# A Notebook on Designing a Minibinder for FapR

The target was the transcription factor FapR from a Clostridiaceae bacterium, in the sequence shown here, which may be one domain of the protein.

Target sequence: MAGKSDKRQKRHKLLIEKLKQDPFLTDSELAAYLNVSVPTIRLDRMHLNIPELRERMMELATDATLPDKSEKYGEIIDLKSGSSGISVMVTTKKMCFDERDMVRGCCLYSMAESLAMTIIDEPAALIGVANIKYKVLVTSDTRLVARGEVRVKRENSFIVWVKIYNDQVEVFSGKFILNKE

The binder was a 63-residue minibinder of three helices joined by loops.

Starting binder sequence: NSSSPEEEALVQEAKDFVRSFLKKDPKARGISDAELDGMLDILVAKFGRQMFLRHAQRLAAAQ

The predicted pose of the binder on its target:
């Protein structure tokens, strides 16, 4: 019952999804996965404006070095707007003090603040008070997980708790009191 | 968080290979080895060491 256009559209969706999961796949690997010829994959990529492997990897590498919110503040991996959220960040040498493998507290604060603001999703809200505890020294190349939770929600104020973990160890905690203007 | 010295060596070898692969692209003209290496560090962190190793090894075998 499906025509050529429907099969192509379905294949295109699968191609996009697979490349999101694994952008390093070659045309040969994609052809094997989707059970089509390599020329068919090349035509699909041209139709979808998907660059060939080397160019695709260069674009990913270039985009990853651009200043963006996920690099500086972490990437949101789970979000219940107004309630809770989880973000992840890998620390870098640029986040450290000069000549020390010690991540600056302001980098941890920025991660936590960004998550709190994202959870609240109120563009006019401002942090009035933040109570911060820096518990454990964090080094570069460390994968951090921040968990944020709204503890109090009023008409004009919010209290958000954020904790940051290295593996199972809590390295930072913050209580953010946000007020709407 | 643990990785073996053998895994670290494999990751470095894979990065060296992928850097060479990327330098064949005309768009890599004017990008230093140090810059490419930094870009690859970010990719390894983003996608994970095991995924990066697996595909680098497959790419190397296909050359």
């Amino acid at each position: 019952m499906a025509g050529k256009s429907d099969k192509r559209q379905k294949r295109h969706k699968l191609l996009i999804e697979k490349l999101k999961q694994d952008p390093f796949l070659t045309d040969s690997e994609l052809a094997a996965y989707l059970n089509v010829s390599v020329p068919t994959i090349r035509l699909d990529r041209m139709h979808l404006n998907i660059p060939e492997l080397r160019e695709r990897m260069m674009e990913l590498a270039t985009d990853a070095t651009l200043p963006d919110k996920s690099e500086k503040y972490g990437e949101i991996i789970d979000l219940k707007s107004g309630s809770s959220g989880i973000s992840v960040m890998v620390t870098t040498k640029k986040m450290c003090f000069d000549e020390r493998d010690m991540v600056r507290g302001c980098c941890l604060y920025s991660m936590a603040e960004s998550l709190a603001m994202t959870i609240i999703d109120e563009p006019a809200a401002l942090i009035g008070v933040a109570n911060i505890k820096y518990k454990v020294l964090v080094t570069s190349d460390t994968r951090l997980v921040a968990r944020g939770e709204v503890r109090v929600k009023r008409e004009n104020s919010f209290i958000v708790w954020v904790k940051i973990y290295n593996d199972q160890v809590e390295v930072f905690s913050g209580k953010f009191i946000l007020n709407k203007e | 968080n643990s990785s073996s010295p053998e895994e670290e060596a494999l990751v470095q070898e894979a990065k060296d290979f992928v850097r060479s692969f990327l330098k064949k692209d005309p768009k890599a003209r004017g990008i230093s080895d140090a810059e490419l290496d930094g870009m690859l560090d970010i990719l390894v962190a983003k996608f994970g060491r095991q995924m990066f190793l697996r595909h680098a090894q497959r790419l190397a075998a296909a050359q």

The site posed a mixed chemical problem. One target helix offered greasy residues (Leu53, Met57, Met58, Leu60) and small ones (Ala61, Ala64), interspersed with the charges of Glu52, Arg54, Glu55 and Glu59. A nearby loop added Asp22, Pro23 and Phe24. A binder had to cover the greasy parts while giving each charge a suitable neighbour.

Nothing here was measured at the bench: every structure and every effect on binding is a computed prediction. Each trial was compared with the incumbent, the best design up to that point. At the outset, the model could not place the starting design on the target with confidence.

## Trial 1: D25N and M51A

D25N, in the loop after helix 1, and M51A, on helix 3, gave a design predicted to bind worse than the incumbent, which was kept. The first swap removed a negative charge; the second trimmed a large greasy side chain to a methyl group. Neither design had a trustworthy pose, so the contacts cannot explain the drop or divide it between the two substitutions.

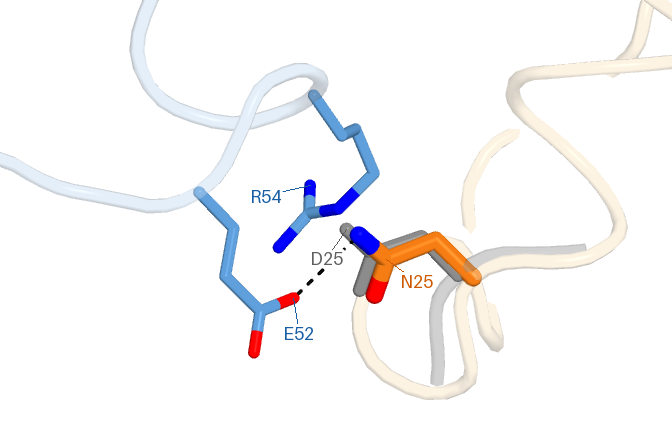
Close-up of D25N, with the old binder laid onto the new pose: old side chain gray, new one orange, and the target's Glu52 and Arg54 blue. The close-ups each come from a single predicted structure, whose polar contacts are dashed; the description keeps to bonds found in a majority of the models.

## Trial 2: L36M

L36M, on helix 2, was predicted to bind about as well as the incumbent, which stayed in place. Leucine and methionine are both greasy and similar in bulk, which may be why the exchange mattered little. With no reliable pose on either side, that remains a guess from general chemistry.

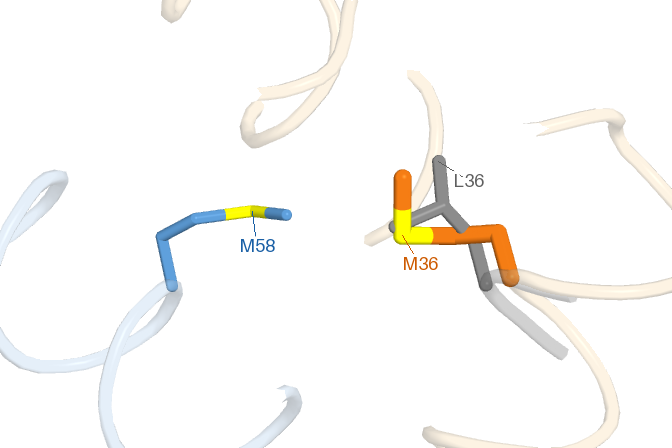
Close-up of L36M, with the target's Met58 drawn.

## Trial 3: V18A and L22M

V18A and L22M, both on helix 1, left predicted binding roughly level, and the incumbent was retained. One substitution shortened a greasy side chain and the other replaced leucine with the more flexible methionine. Both kept the surface nonpolar, which perhaps accounts for the small effect, though no dependable contacts were available to test the idea.

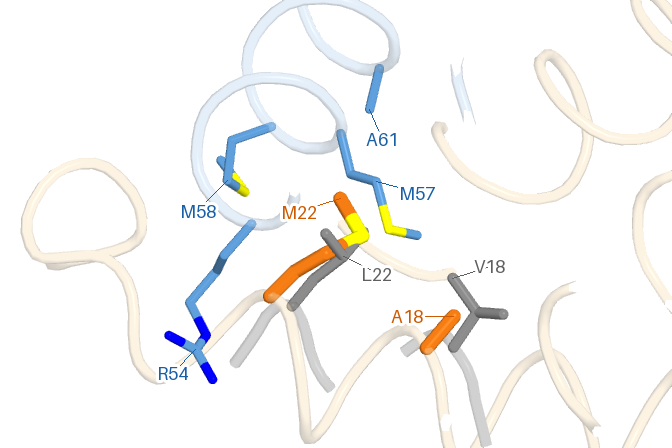
Close-up of L22M and V18A, with the target's Arg54, Met57, Met58 and Ala61 drawn.

## Trial 4: L36R and M51I

L36R, on helix 2, and M51I, on helix 3, made a design less likely to bind, by the model, so the incumbent stood. Arg36 put a positive charge where a greasy side chain had been, while Ile51 stayed greasy but changed shape. The change in polarity at position 36 is a possible cause; without a confident pose or a single-substitution test, it is no more than that.

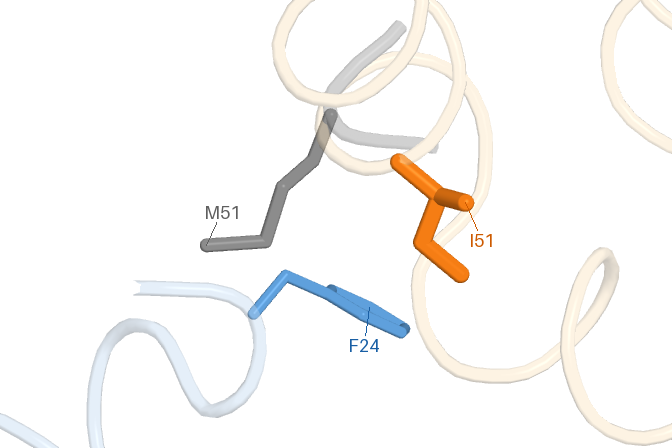
Close-up of M51I, with the old binder laid onto the new pose and the target's Phe24 drawn.

## Trial 5: H55K

H55K, on helix 3, was predicted to bind about equally well, and the incumbent was not replaced. The substitution exchanged an aromatic ring for a long, positively charged chain. Neither version was placed confidently, so the contacts do not show why the model was indifferent.

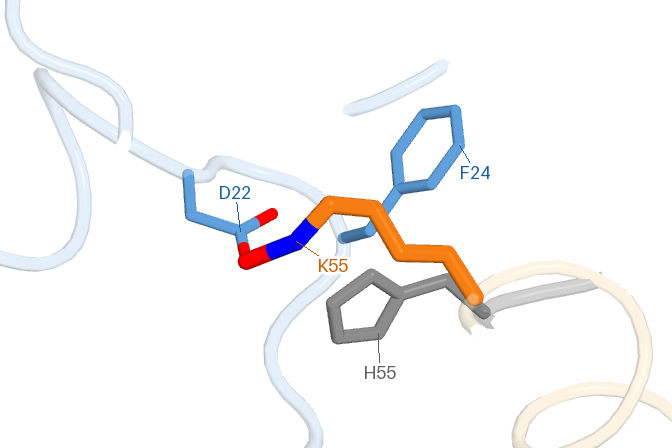
Close-up of H55K, with the old binder laid onto the new pose and the target's Asp22 and Phe24 drawn.

## Trial 6: D25E and M51R

D25E, in the loop, and M51R, on helix 3, outperformed the incumbent in silico and became the new incumbent. The pose was now clear enough to read. Glu25 rested against the target's Arg54, Glu55 and Met58, though its negative charge also lay near Glu52 and Glu55. The side chain of Arg51 hydrogen-bonded to the target's backbone at Gln21. Glutamate is longer than aspartate with the same charge, so extra reach toward Arg54 may have helped, but the trial did not separate it from M51R.

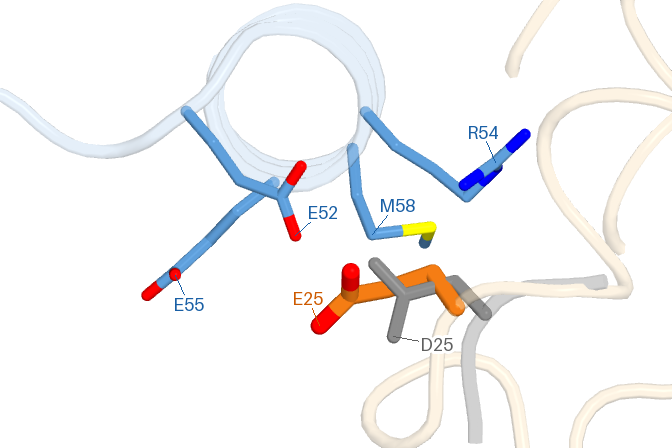
Close-up of D25E, with the target's Glu52, Arg54, Glu55 and Met58 drawn.

## Trial 7: E25D and K46L

E25D, which restored the original loop residue, and K46L, on helix 2, were together predicted to bind far worse, and the incumbent was kept. Before the change, Glu25 touched Arg54, Glu55 and Met58 of the target, while Lys46 lay against Ala64 and hydrogen-bonded to the backbone of Ala64 and Leu66. Afterward the confident pose was gone. Leucine cannot make the hydrogen bond that lysine's side chain had made, a plausible part of the loss, but the shorter Asp25 may have contributed as well.

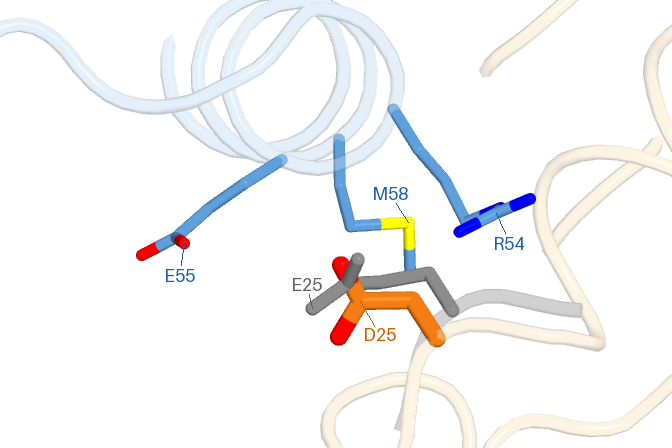
Close-up of E25D, with the target's Arg54, Glu55 and Met58 drawn.

## Trial 8: F21W, E25Q, A28S and I42E

F21W on helix 1, E25Q and A28S in the loop, and I42E on helix 2 underperformed the incumbent in silico by a large margin, so none was adopted. In the incumbent, Phe21 covered the target's Leu53, Arg54 and Met57, and its backbone hydrogen-bonded with Arg54. Glu25 lay by Arg54, Ala28 made only marginal contact with Met58, and Ile42 sat against Ala64 and Thr65. No confident pose survived. A charged Glu42 in place of a greasy contact is one likely problem, but four simultaneous changes leave the blame unassigned.

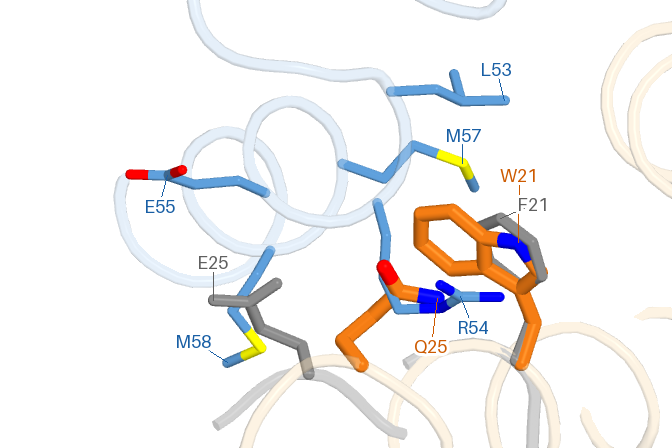
Close-up of E25Q and F21W, with the variant laid onto the earlier design's pose and the target's Leu53, Arg54, Glu55, Met57 and Met58 drawn.

## Trial 9: F21P and K27E

F21P, on helix 1, and K27E, in the loop, produced a design far less likely to bind, by the model, and the incumbent remained. Phe21 had supplied an aromatic contact with Leu53, Arg54 and Met57 plus the backbone hydrogen bond with Arg54. Lys27 had formed salt bridges with the target's Glu55 and Glu59. Reversing the charge at 27 would set acid against acid, a reasonable suspect, yet the loss of the aromatic ring at 21 was tested at the same time. The confident pose disappeared.

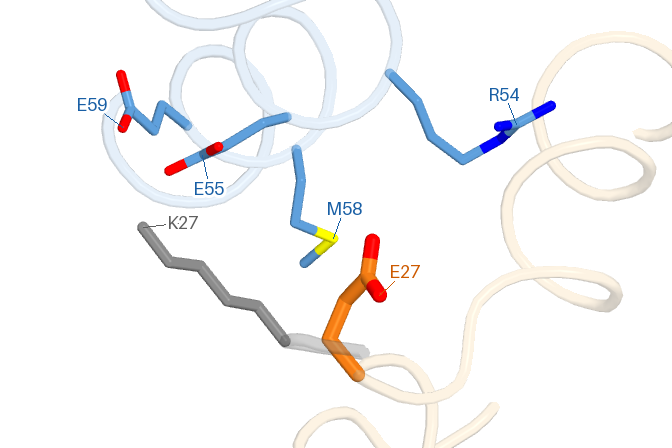
Close-up of K27E, with the variant laid onto the earlier design's pose and the target's Arg54, Glu55, Met58 and Glu59 drawn.

## Trial 10: E25R and R58H

E25R, in the loop, and R58H, on helix 3, were predicted to bind much more weakly, leaving the incumbent unchanged. Glu25 had neighboured the target's Arg54, and Arg58 had made salt bridges with Asp22 and Glu29. The new design had no confident pose. Arg25 could repel Arg54, but it could also attract the nearby Glu52 and Glu55, so the old contacts only partly explain the result, and the two effects cannot be separated.

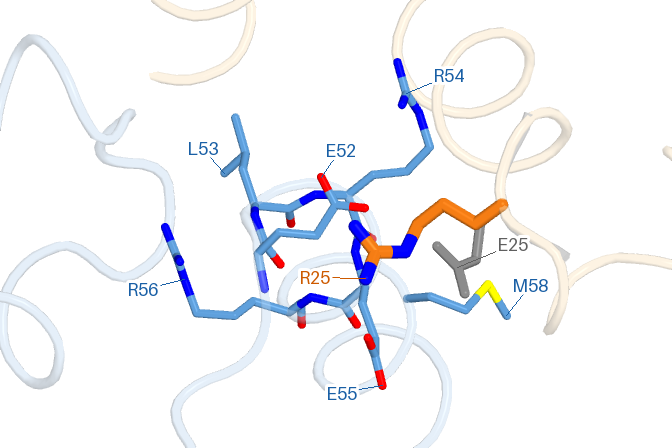
Close-up of E25R, with the variant laid onto the earlier design's pose and the target's Glu52, Leu53, Arg54, Glu55, Arg56 and Met58 drawn.

## Trial 11: I42A

I42A, on helix 2, was predicted to bind better and became the incumbent. As the only substitution, it can be credited with the gain. Ala42 still touched the same target residues as Ile42 had, Ala64 and Thr65. Nearby, the binder's Met39 gained contact with Met58, while Lys46 lost its hydrogen bond to the backbone of Ala64. A small side chain may simply suit these small target residues better.

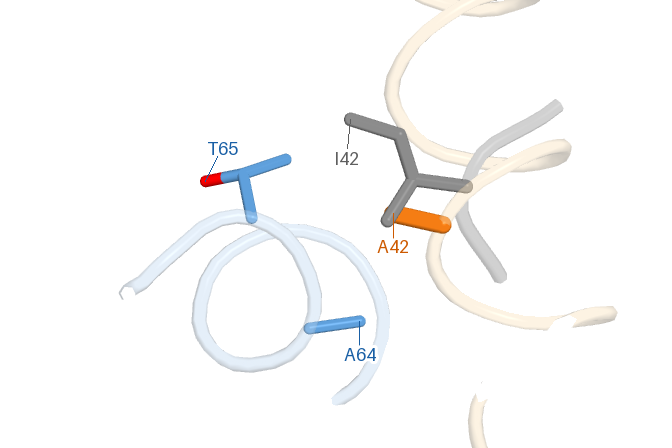
Close-up of I42A, with the target's Ala64 and Thr65 drawn.

## Trial 12: F21W, F47Y, H55A and R58D

F21W on helix 1, F47Y on helix 2, and H55A and R58D on helix 3 were together predicted to bind more tightly, and the design became the incumbent. Trp21 kept every contact of Phe21, including the backbone hydrogen bond, and Tyr47 kept those of Phe47 with Pro23 and Phe24. Ala55 held on to Phe24 but lost the hydrogen bond and contact with Asp22. Asp58 gave up a salt bridge with Asp22 and lay near the like-charged Glu29. Meanwhile the binder's Arg51 let go of the Gln21 backbone, formed a salt bridge with Asp22 and rested on Phe24. That new charge pairing may have offset the losses; no single substitution can claim the gain.

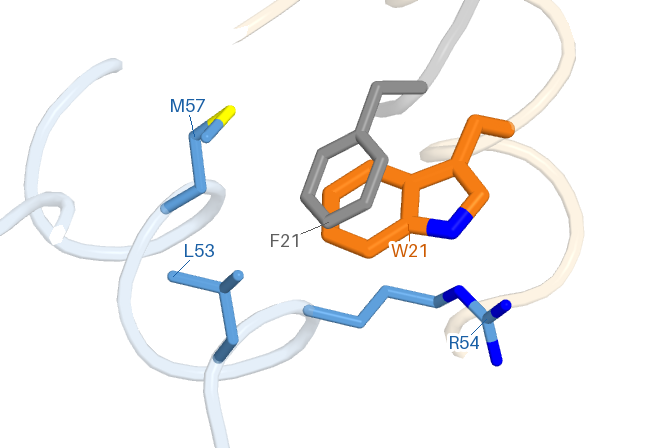
Close-up of F21W, with the target's Leu53, Arg54 and Met57 drawn.

## Trial 13: L22I, K46V, R51N and A55V

L22I on helix 1, K46V on helix 2, and R51N and A55V on helix 3 were predicted to bind far worse, so the incumbent held. Ile22 kept Met57 but lost Met58, and the binder's Glu25 and Leu36 also left Met58. Val46 still touched Ala64, and Val55 still touched Phe24. Asn51 made no steady contact, whereas Arg51 had paired with Asp22 and covered Phe24. Neutral asparagine cannot form that salt bridge, which may have hurt, although the binder's own Arg54 picked up a salt bridge with Asp22 and Ile31 reached Met58. The shares of the four substitutions remain unknown.

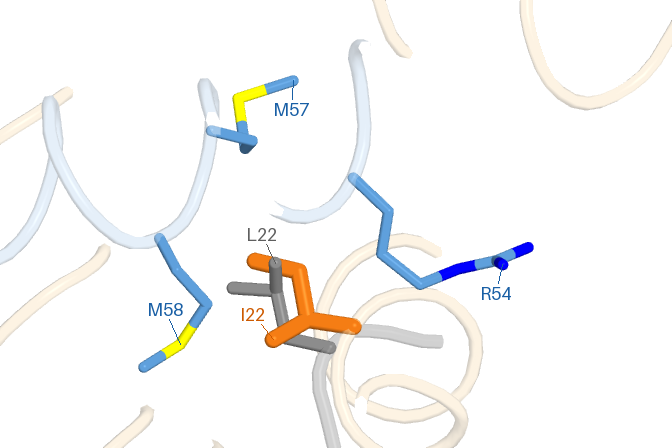
Close-up of L22I, with the target's Arg54, Met57 and Met58 drawn.

## Trial 14: L59A and A60R

L59A and A60R, near the end of helix 3, outperformed the incumbent in silico and were carried forward. Leu59 had only grazed the target's Leu53 and Met57; Ala59 made no steady contact, and neither did residue 60 before or after. Changes appeared elsewhere: Leu22 reached the target's Arg54, Glu25 formed a salt bridge with it, and Asp58 touched Thr26. In exchange, Trp21 lost its backbone hydrogen bond, and Glu25 and Met39 lost Met58. The direct contacts do not explain the improvement, and the link to these distant shifts is uncertain.

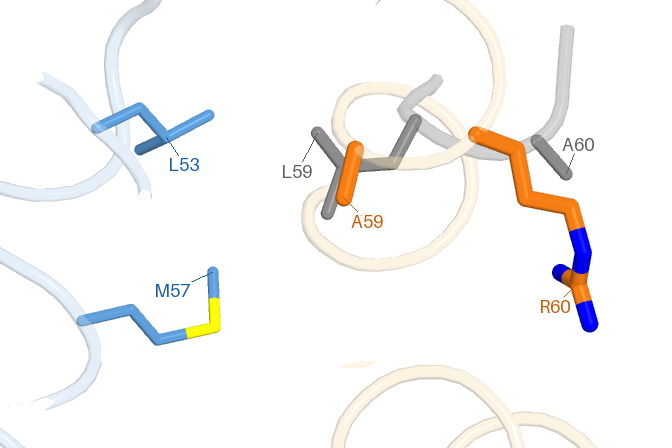
Close-up of L59A and A60R, with the target's Leu53 and Met57 drawn.

## Trial 15: I31L

I31L, in the loop before helix 2, made no real difference to predicted binding, and the incumbent stayed. Ile31 and Leu31 each made only slight contact with the target's Met58, although Met39 regained Met58 in the variant. The two side chains are equally greasy and nearly equal in size, which fits the flat result.

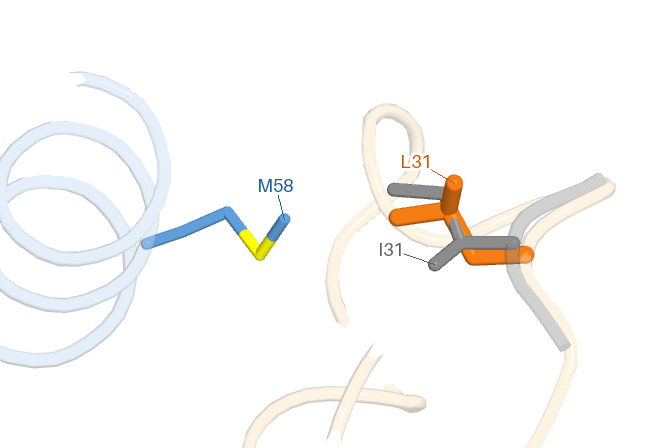
Close-up of I31L, with the target's Met58 drawn.

## The final design

The best design overall was the one from trial 14. It was predicted to bind far better than the starting design, with a confidently modelled interface.

Final binder sequence: NSSSPEEEALVQEAKDFVRSWLKKEPKARGISDAELDGMLDALVAKYGRQRFLRAAQDARAAQ

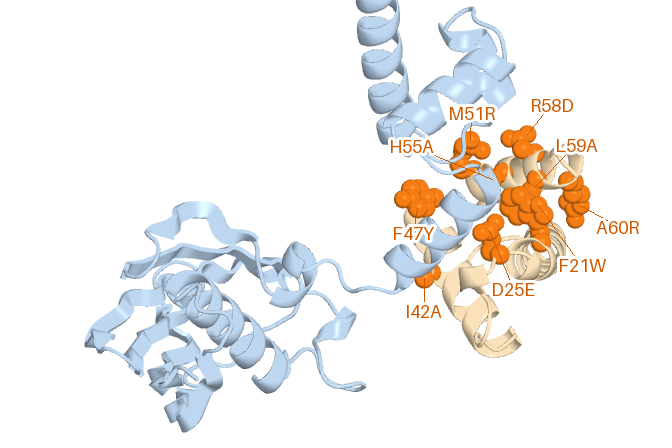
The whole final complex, with the target pale blue, the binder pale orange, and the side chains that differ from the start shown as orange spheres.

## What this target wants from a binder

The predictions favor a greasy core edged with matched charges. On helix 1, position 21 suits a large aromatic that covers the target's Leu53, Arg54 and Met57; proline there came with a large loss, though alongside K27E. Leucine at 22 serves the Arg54, Met57 and Met58 patch.

In the loop, glutamate at 25 can pair with the target's Arg54. Aspartate, glutamine and arginine appeared only in losing combinations once a pose was established, so the preference is likely but not isolated. Lysine at 27 answers Glu55 and Glu59, and an acid there is best avoided.

On helix 2, alanine at 42 has the clearest support, since it was tested alone; glutamate there is a poor prospect. Leu43 covers Phe24, Met57, Leu60 and Ala61, and an aromatic at 47 meets Pro23 and Phe24. Lysine at 46 looks worth keeping, though its replacements were never tried singly.

On helix 3, arginine at 51 pairs with Asp22 and covers Phe24, and a small residue at 55 leaves contact with Phe24 intact. Position 58 is less settled: aspartate was part of a winning set despite lying near Glu29. Above all, the predictions advise against placing like charges together without a compensating partner, and against giving up the greasy contacts along the target's helix.